Minibinder mutants against a DUF1795 domain protein

The target is a DUF1795 domain-containing protein from Nonomuraea.

Target sequence: MTVTVPWPNEASPGLRPFQISVPGGWTAIEPPGALIAFLGPERAGFRPNVVVFGERLPEDLPLGDVAEQVLLDLGADSILRPVAPDDPVAIREATVTVEGRGCRHLVLVAGQPDLSAGGLRTVHILLGTQLAGAPDVLPDIFSSFSCE

Starting binder sequence: MSEEFSEIEIKRIIIQAKRVRLVMLFLRLNGRDKKDIEIYRELEKVERELEELEEELEEERRRER

Computed backbone of the complex, before any changes:
Amino acid sequence: MTVTVPWPNEASPGLRPFQISVPGGWTAIEPPGALIAFLGPERAGFRPNVVVFGERLPEDLPLGDVAEQVLLDLGADSILRPVAPDDPVAIREATVTVEGRGCRHLVLVAGQPDLSAGGLRTVHILLGTQLAGAPDVLPDIFSSFSCE
Amino acid sequence: MSEEFSEIEIKRIIIQAKRVRLVMLFLRLNGRDKKDIEIYRELEKVERELEELEEELEEERRRER
Repeated sequence: MTVTVPWPNEASPGLRPFQISVPGGWTAIEPPGALIAFLGPERAGFRPNVVVFGERLPEDLPLGDVAEQVLLDLGADSILRPVAPDDPVAIREATVTVEGRGCRHLVLVAGQPDLSAGGLRTVHILLGTQLAGAPDVLPDIFSSFSCE
Repeated sequence: MSEEFSEIEIKRIIIQAKRVRLVMLFLRLNGRDKKDIEIYRELEKVERELEELEEELEEERRRER
């Protein structure tokens, strides 16, 4: 007797597909370490961008802690937290200096239900970057993120 | 002339991505996979790649200045 085993499955859930909408004129690339990155047109010597990451992380890891750790490792001195729950989505914002320019990072961390195996869940991270004071394009992009 | 972006811009994005990858790997080690040798190996690999890319970026900056 044989058994047909699909993949993904409960033992190996994989990562969930997602969708995201970006403005016209933005270009997608696949940098090592990320799932995909979107680069906008250069303005004032800087390209706004959104980078998407994914990993299976411990399901009891608070999503806000993930968001804040990302910003801290990118050099944030202080992190702005909206008045909102961190589940199933956490959002954080920071101002940082990138190559001598004041920049804004916006981070969204989403935990997704999946086929649980060993106490892990799919986590997507969106990291948006633009010049401080530039027109804010990141919220519309972030709000378009959806995962199957 | 087919590339839309400068070499410096692409390297900066790759460095940023690898820094976030390091965070994700570190968070996995602090979870239930603390003794997973494959995660340790991937972390060391990403650290080496990041060091190499940062050196390349510094060299590129010197040439442009």

All structures and binding outcomes here are computer predictions, not measurements.

Mutant 1. The predicted grip of E9I/R28K/R61K on the target neither tightens nor loosens appreciably. Binder K28 and K61 keep the salt bridges that the arginines make with target E55 and E99, so either base seems to serve. Binder I9 gives up a salt bridge to target R47 but still touches it, and no longer places a negative charge near target E42. These effects may cancel. The starting design remains the current lead.

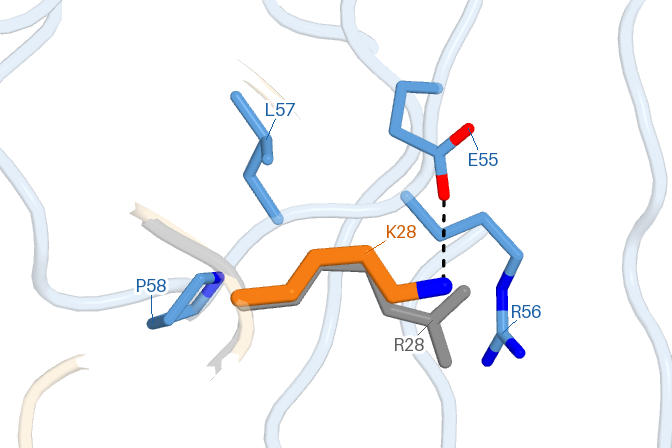
R28K beside target E55, R56, L57 and P58, with the old side chain gray, the new one orange and target residues blue. Only one of the repeated predictions is pictured each time, with dashes for its possible hydrogen bonds; some don't hold up in repeat predictions, and the text doesn't count them.

Mutant 2. F5V/A17I/M24I weakens predicted affinity for the target, and the complex cannot be modelled reliably. In the current lead, binder F5 lies against target T27, L39 and R47, while binder A17 and M24 both meet target F53. Valine may be too small to replace the ring at position 5, but the three mutations cannot be judged separately. None is kept.

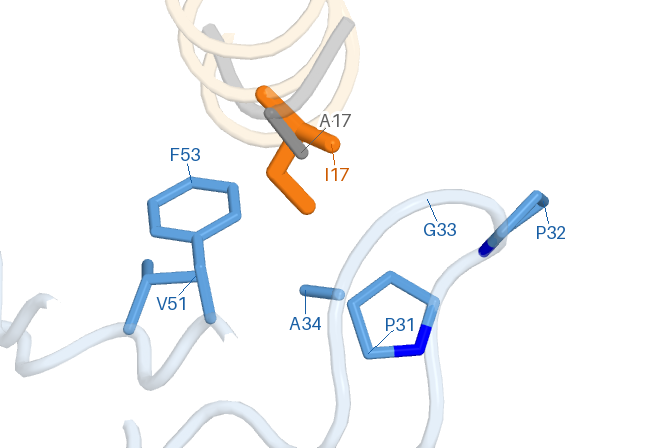
A17I with target P31, P32, G33, A34, V51 and F53.

Mutant 3. The E9Q/L27F substitution enhances predicted affinity. Binder L27 touches target L61 and V66; the larger F27 keeps both and extends to D65 and Q69, plausibly covering more of the target helix. Binder Q9 trades the salt bridge with target R47 for a hydrogen bond to its backbone, touches target F46 and removes the like charge near E42. Either mutation could supply the gain, and the pair becomes the current lead.

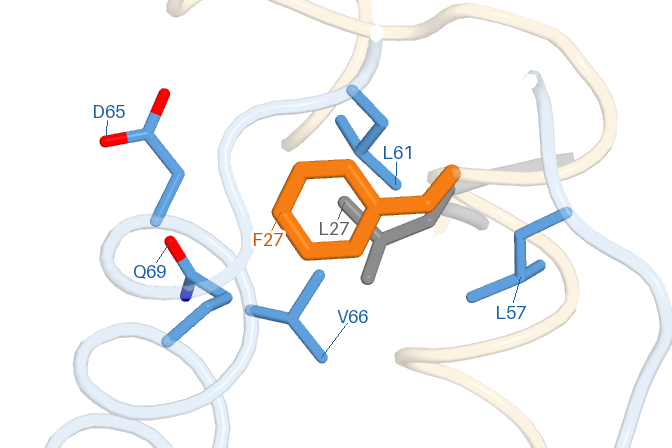
L27F with target L57, L61, D65, V66 and Q69.

Mutant 4. With E4G/Q16E/A17I, the model gives a far looser binder than the current lead and no dependable complex. Before mutation, binder E4 has no steady partner, Q16 rests on target L74 and A17 on target F53. These contacts do not explain the loss, and the mutant is set aside.

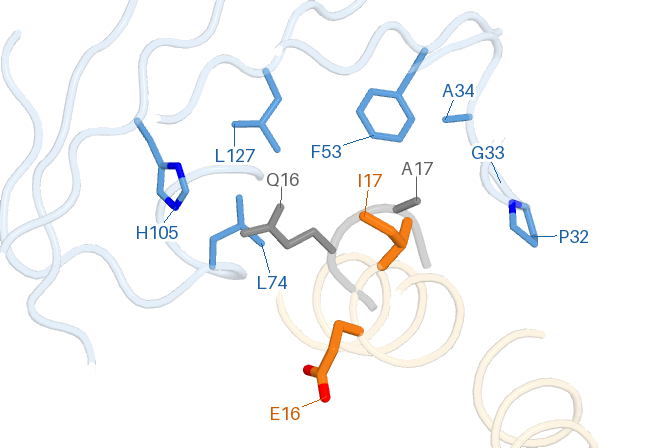
A17I and Q16E laid onto the earlier design's pose, near target P32, G33, A34, F53, L74, H105 and L127.

Mutant 5. The predicted affinity of E4G/Q9E/I14Y/R61K is higher than that of the current lead. Binder G4 makes a backbone hydrogen bond to target R47, perhaps helped by glycine's flexibility, and the restored E9 pairs with that arginine again. Binder K61 forms a salt bridge to target E99. Binder Y14 meets the same target residues as the isoleucine, P31 and P32, but offers an aromatic face, which often stacks well on proline. All four mutations go forward, their individual shares unknown.

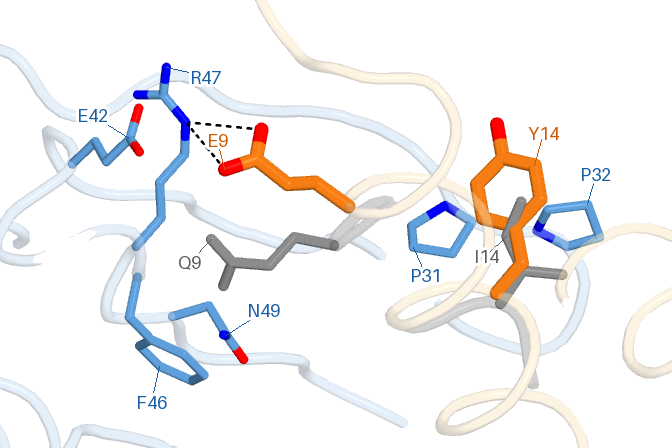
Q9E and I14Y with target P31, P32, E42, F46, R47 and N49.

Mutant 6. Q16E/R21E should bind about as well as the current lead. Binder E16 settles against target L74, which the glutamine only grazes. Binder E21 loses the arginine's salt bridge to target E55 and just brushes target G33. That bridge appears dispensable, unless the change at position 16 makes up for it. The current lead is unchanged.

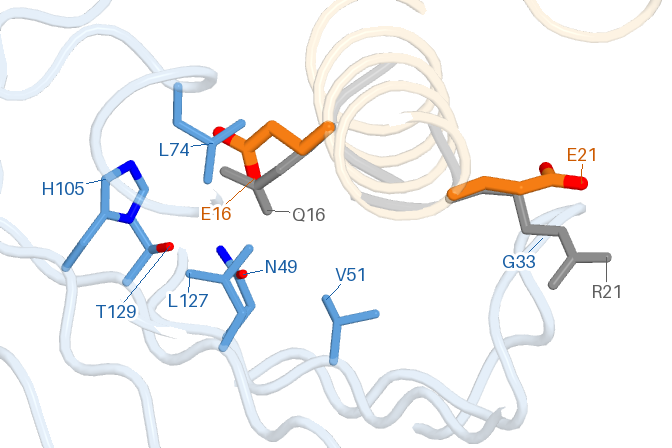
Q16E and R21E with target G33, N49, V51, L74, H105, L127 and T129.

Mutant 7. The modelled grip of F5E/E9W/V23Y loosens sharply, and its placement on the target is uncertain. Glutamate replaces the binder ring that covers target T27, L39 and R47, and tryptophan removes the charge paired with R47. Tyrosine may crowd the site where binder V23 fits against target Q69, V70 and D73. Any of these could be responsible, and none is retained.

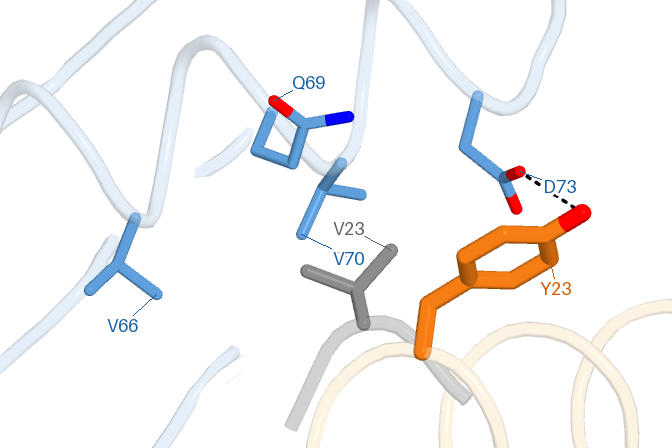
V23Y with target V66, Q69, V70 and D73.

Mutant 8. S2P/A17I/I37P improves predicted affinity. Binder A17 reaches only target F53, whereas I17 also meets P31, G33, A34 and V51, apparently filling a nonpolar hollow between a loop and the sheet. Binder P2 adds contact with target I29, while P37 has no steady partner. Elsewhere, binder R32 gains a hydrogen bond to the backbone of target G118. All three mutations enter the current lead. A17I is also present in mutants 2 and 4, so its effect may depend on the sequence around it.

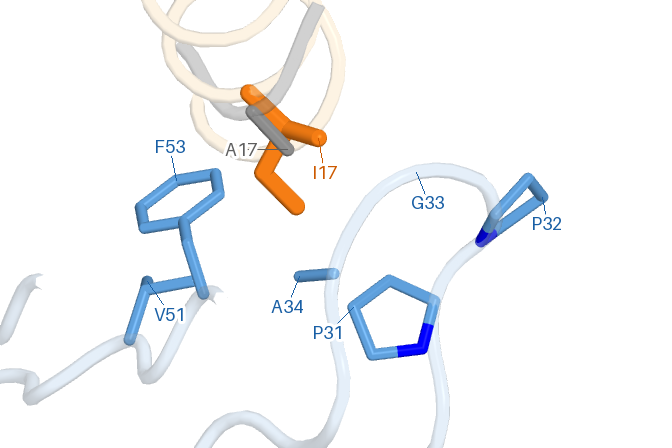
A17I with target P31, P32, G33, A34, V51 and F53.

Mutant 9. The E9G/Y14I/R21E/R32L substitution greatly reduces computed affinity. Binder G9 has no side chain to pair with target R47, and I14 loses the tyrosine's contact with target P31 and P32. Binder L32 touches target L120 but cannot make the arginine's hydrogen bond to G118. Binder E21 drops the bridge to target E55, a loss tolerated in mutant 6, so the other three mutations are likelier causes. The mutant is discarded.

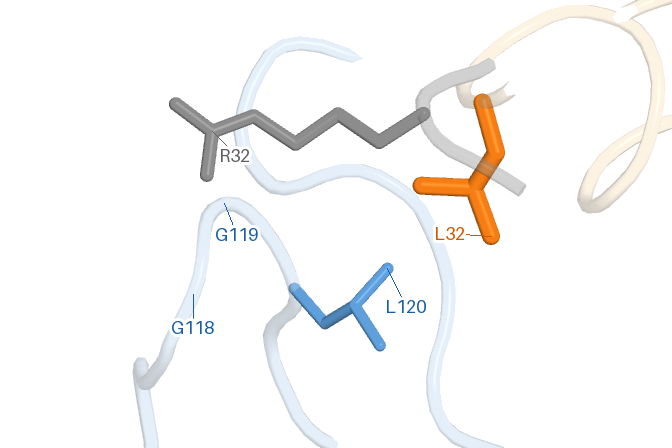
R32L with target G118, G119 and L120.

Mutant 10. E9A/F27Y/R28N yields a much looser predicted binder than the current lead, with no trustworthy structure of the complex. Binder A9 and N28 lack the charges that pair with target R47 and E55. Binder Y27 adds a hydroxyl to the ring lying against target L61, V66 and Q69, which could be costly if buried without a partner. The causes cannot be separated, and nothing is carried forward.

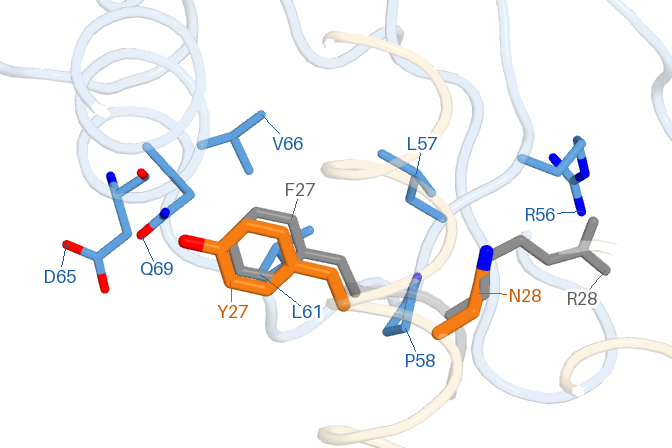
F27Y and R28N with target R56, L57, P58, L61, D65, V66 and Q69.

Mutant 11. For R21E/M24I, computed affinity is higher than for the current lead. Binder I24 keeps the methionine's contacts with target F53, E55 and I125; a stiffer, branched side chain may occupy this site with less loss of freedom. Binder E21 still touches target G33, but the salt bridges from binder positions 21 and 28 to target E55 both disappear, so neither seems essential. The contacts alone do not explain the gain. Both mutations are adopted.

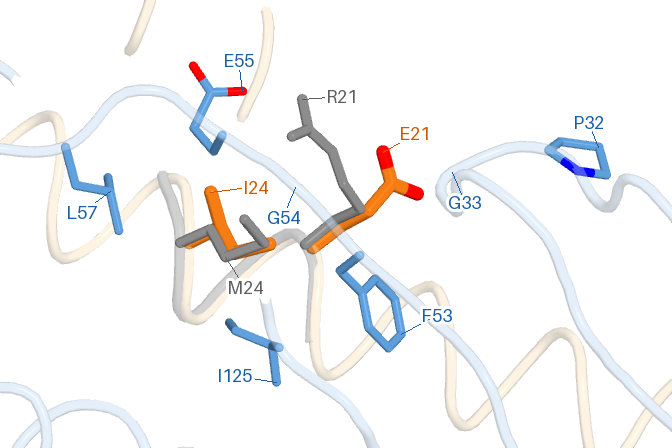
M24I and R21E with target P32, G33, F53, G54, E55, L57 and I125.

Mutant 12. Q16D/I17L/R32A should bind far less tightly than the current lead. Binder D16 still meets target L74, though with a charge close to that nonpolar side chain. Binder L17 keeps most of the isoleucine's partners but misses target G33. Binder A32 loses both the hydrogen bond to target G118 and the contact with L120. The lost arginine is the clearest structural change, but is not tested alone. The current lead stands.

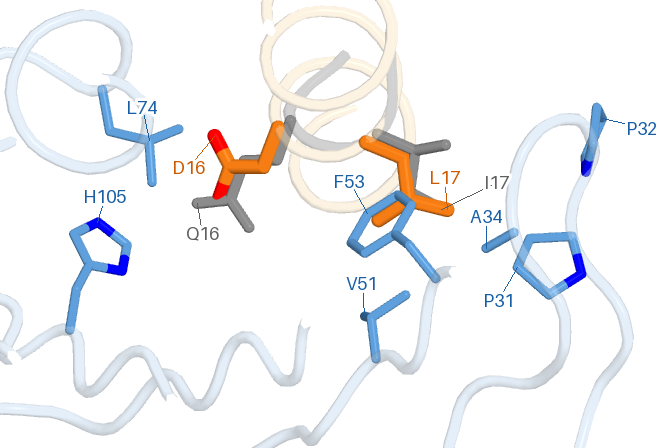
I17L and Q16D with target P31, P32, A34, V51, F53, L74 and H105.

Mutant 13. The predicted grip of K18Q/I24L loosens. Binder K18 only skims target P32, so glutamine there forfeits little contact. Binder L24 retains target E55 and I125 but loses F53, which both methionine and isoleucine reach, suggesting that shape matters as well as hydrophobicity. Binder F27 also loses target D65, and the returning salt bridge between binder R28 and target E55 does not make up the difference. Neither mutation is kept.

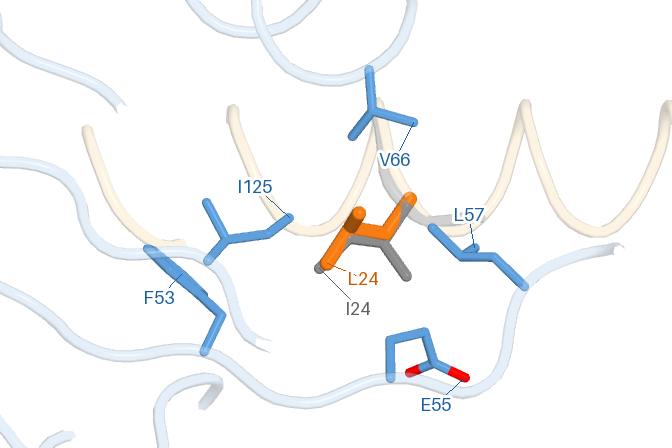
I24L with target F53, E55, L57, V66 and I125.

Mutant 14. Q16F/R32Y severely weakens predicted affinity, leaving the binder's position in doubt. Phenylalanine may be too bulky for the space beside target L74 that binder Q16 occupies. Tyrosine may be unable to reproduce the hydrogen bond from binder R32 to target G118. Both explanations are tentative, and the pair is dropped.

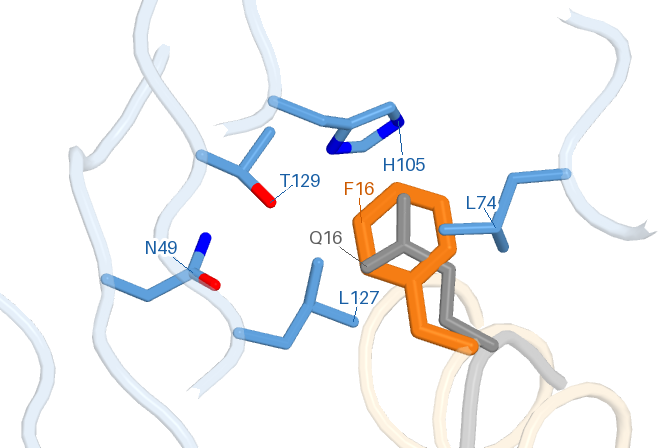
Q16F with target N49, L74, H105, L127 and T129.

Mutant 15. The E9K/I17Q substitution cuts expected affinity heavily, and no reliable complex emerges. Binder K9 would face target R47 with a like charge in place of a salt bridge. Binder Q17 would put a polar amide into the hollow lined by target P31, A34, V51 and F53. Either mismatch could suffice, and the current lead is retained.

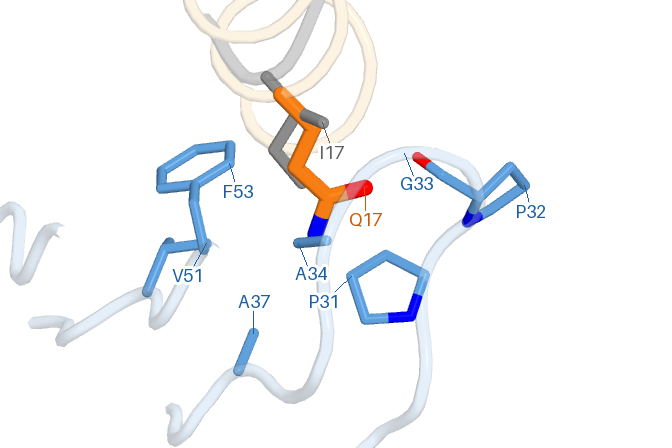
I17Q laid onto the earlier design's pose, with target P31, P32, G33, A34, A37, V51 and F53.

Mutant 16. R12D/I17E is computed to be a far looser binder than the current lead, and its docking is unresolved. Binder R12 forms a salt bridge with target E99, which aspartate would tend to repel. Binder E17 would bring a charge into the nonpolar hollow by target V51 and F53, where shedding water is probably expensive. Neither mutation goes forward.

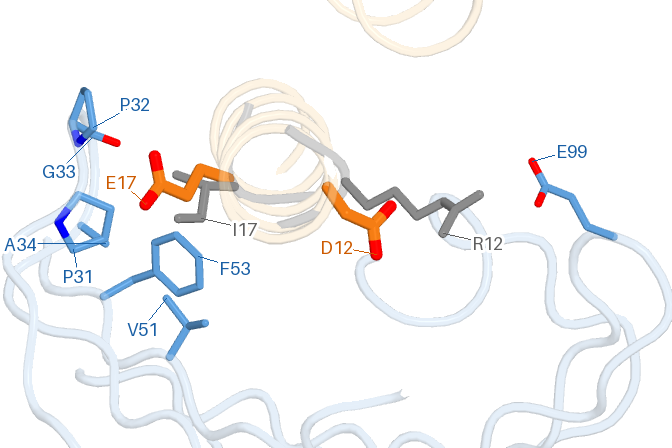
I17E and R12D with target P31, P32, G33, A34, V51, F53 and E99.

Mutant 17. The modelled affinity of F5Y/I13Q/R28V is much lower than that of the current lead, and the binding geometry is uncertain. Binder Y5 adds a hydroxyl to the ring beside target T27, L39 and R47. Binder Q13 makes a nonpolar contact with target L39 and N49 polar, and V28 may be too short to reach target E55. The greater polarity near L39 is a plausible but unproven cause. The mutant is set aside.

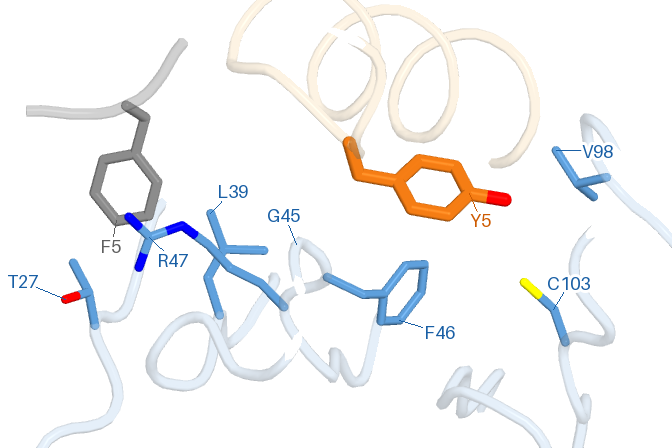
F5Y laid onto the earlier design's pose, with target T27, L39, G45, F46, R47, V98 and C103.

Mutant 18. R12Y/Q16S/I24H/R32S should bind much less tightly than the current lead. The binder adopts a different pose. Its residue 12 leaves target E99 to touch L57 and hydrogen-bond to the R56 backbone, and residue 16 leaves target L74 to graze E55 and L57. Binder H24 lies against target L74, L127 and T129 instead of F53, E55 and I125, while S32 has no steady partner. Replacing several anchors together probably undoes the original fit, and the mutations are not kept.

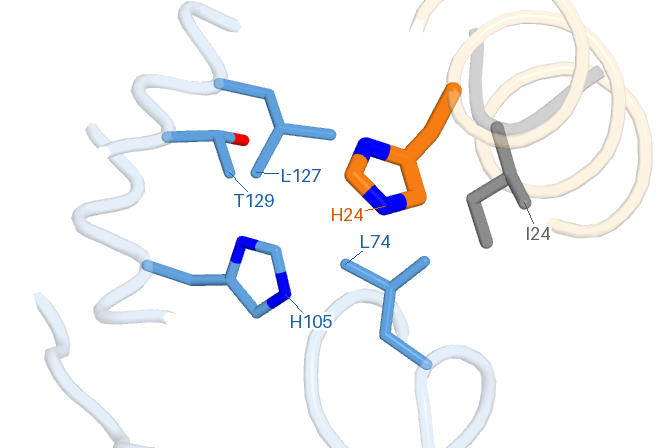
I24H with the old binder laid onto the new pose, beside target L74, H105, L127 and T129.

The best design overall is mutant 11, which is predicted to bind far better than the starting design and has a confidently modelled interface. It carries S2P/E4G/I14Y/A17I/R21E/M24I/L27F/I37P/R61K.

Final binder sequence: MPEGFSEIEIKRIYIQIKRVELVILFFRLNGRDKKDPEIYRELEKVERELEELEEELEEEKRRER

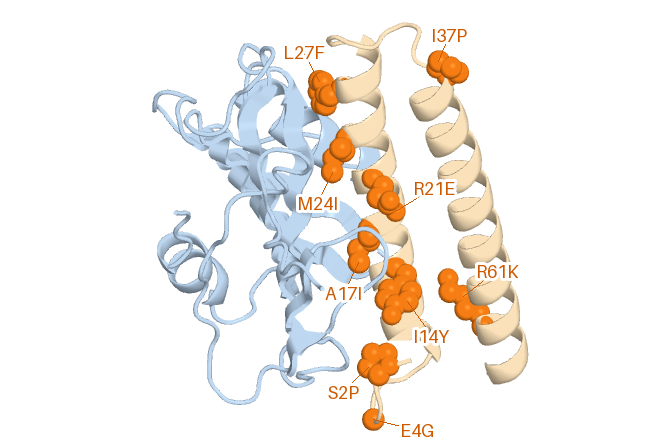
The whole final complex, with the target pale blue, the binder pale orange and side chains that differ from the start as orange spheres.

The predictions favor a binder whose first helix lays nonpolar side chains across the target's sheet and the neighboring loop and helix. Since every mutant combines changes, the preferences at single positions are inferences. At the center, they favor isoleucine at binder position 17, in the hollow formed by target P31, G33, A34, V51 and F53, and at position 24, against target F53 and I125. Binder V20 and V23 cover target V70, and F27 covers L61 and V66. Toward the other end, binder F5 and I13 meet target L39, P2 meets I29, and Y14 lies on P31 and P32.

Around this core, the predictions favor arginine at binder position 32 for the backbone of target G118, and basic residues at 12 and 61 for target E99. Position 9 suits glutamate beside target R47, although glutamine and isoleucine are tolerated. Position 16, beside target L74, accepts glutamine or glutamate. Salt bridges to target E55 appear optional.

The predictions disfavor polar or charged side chains at binder positions 13 and 17, leucine in place of isoleucine at 17 or 24, and large rings at 16 or 23. They also argue against replacing F5 or R32, adding a hydroxyl to F27, or setting like charges opposite target R47 and E99.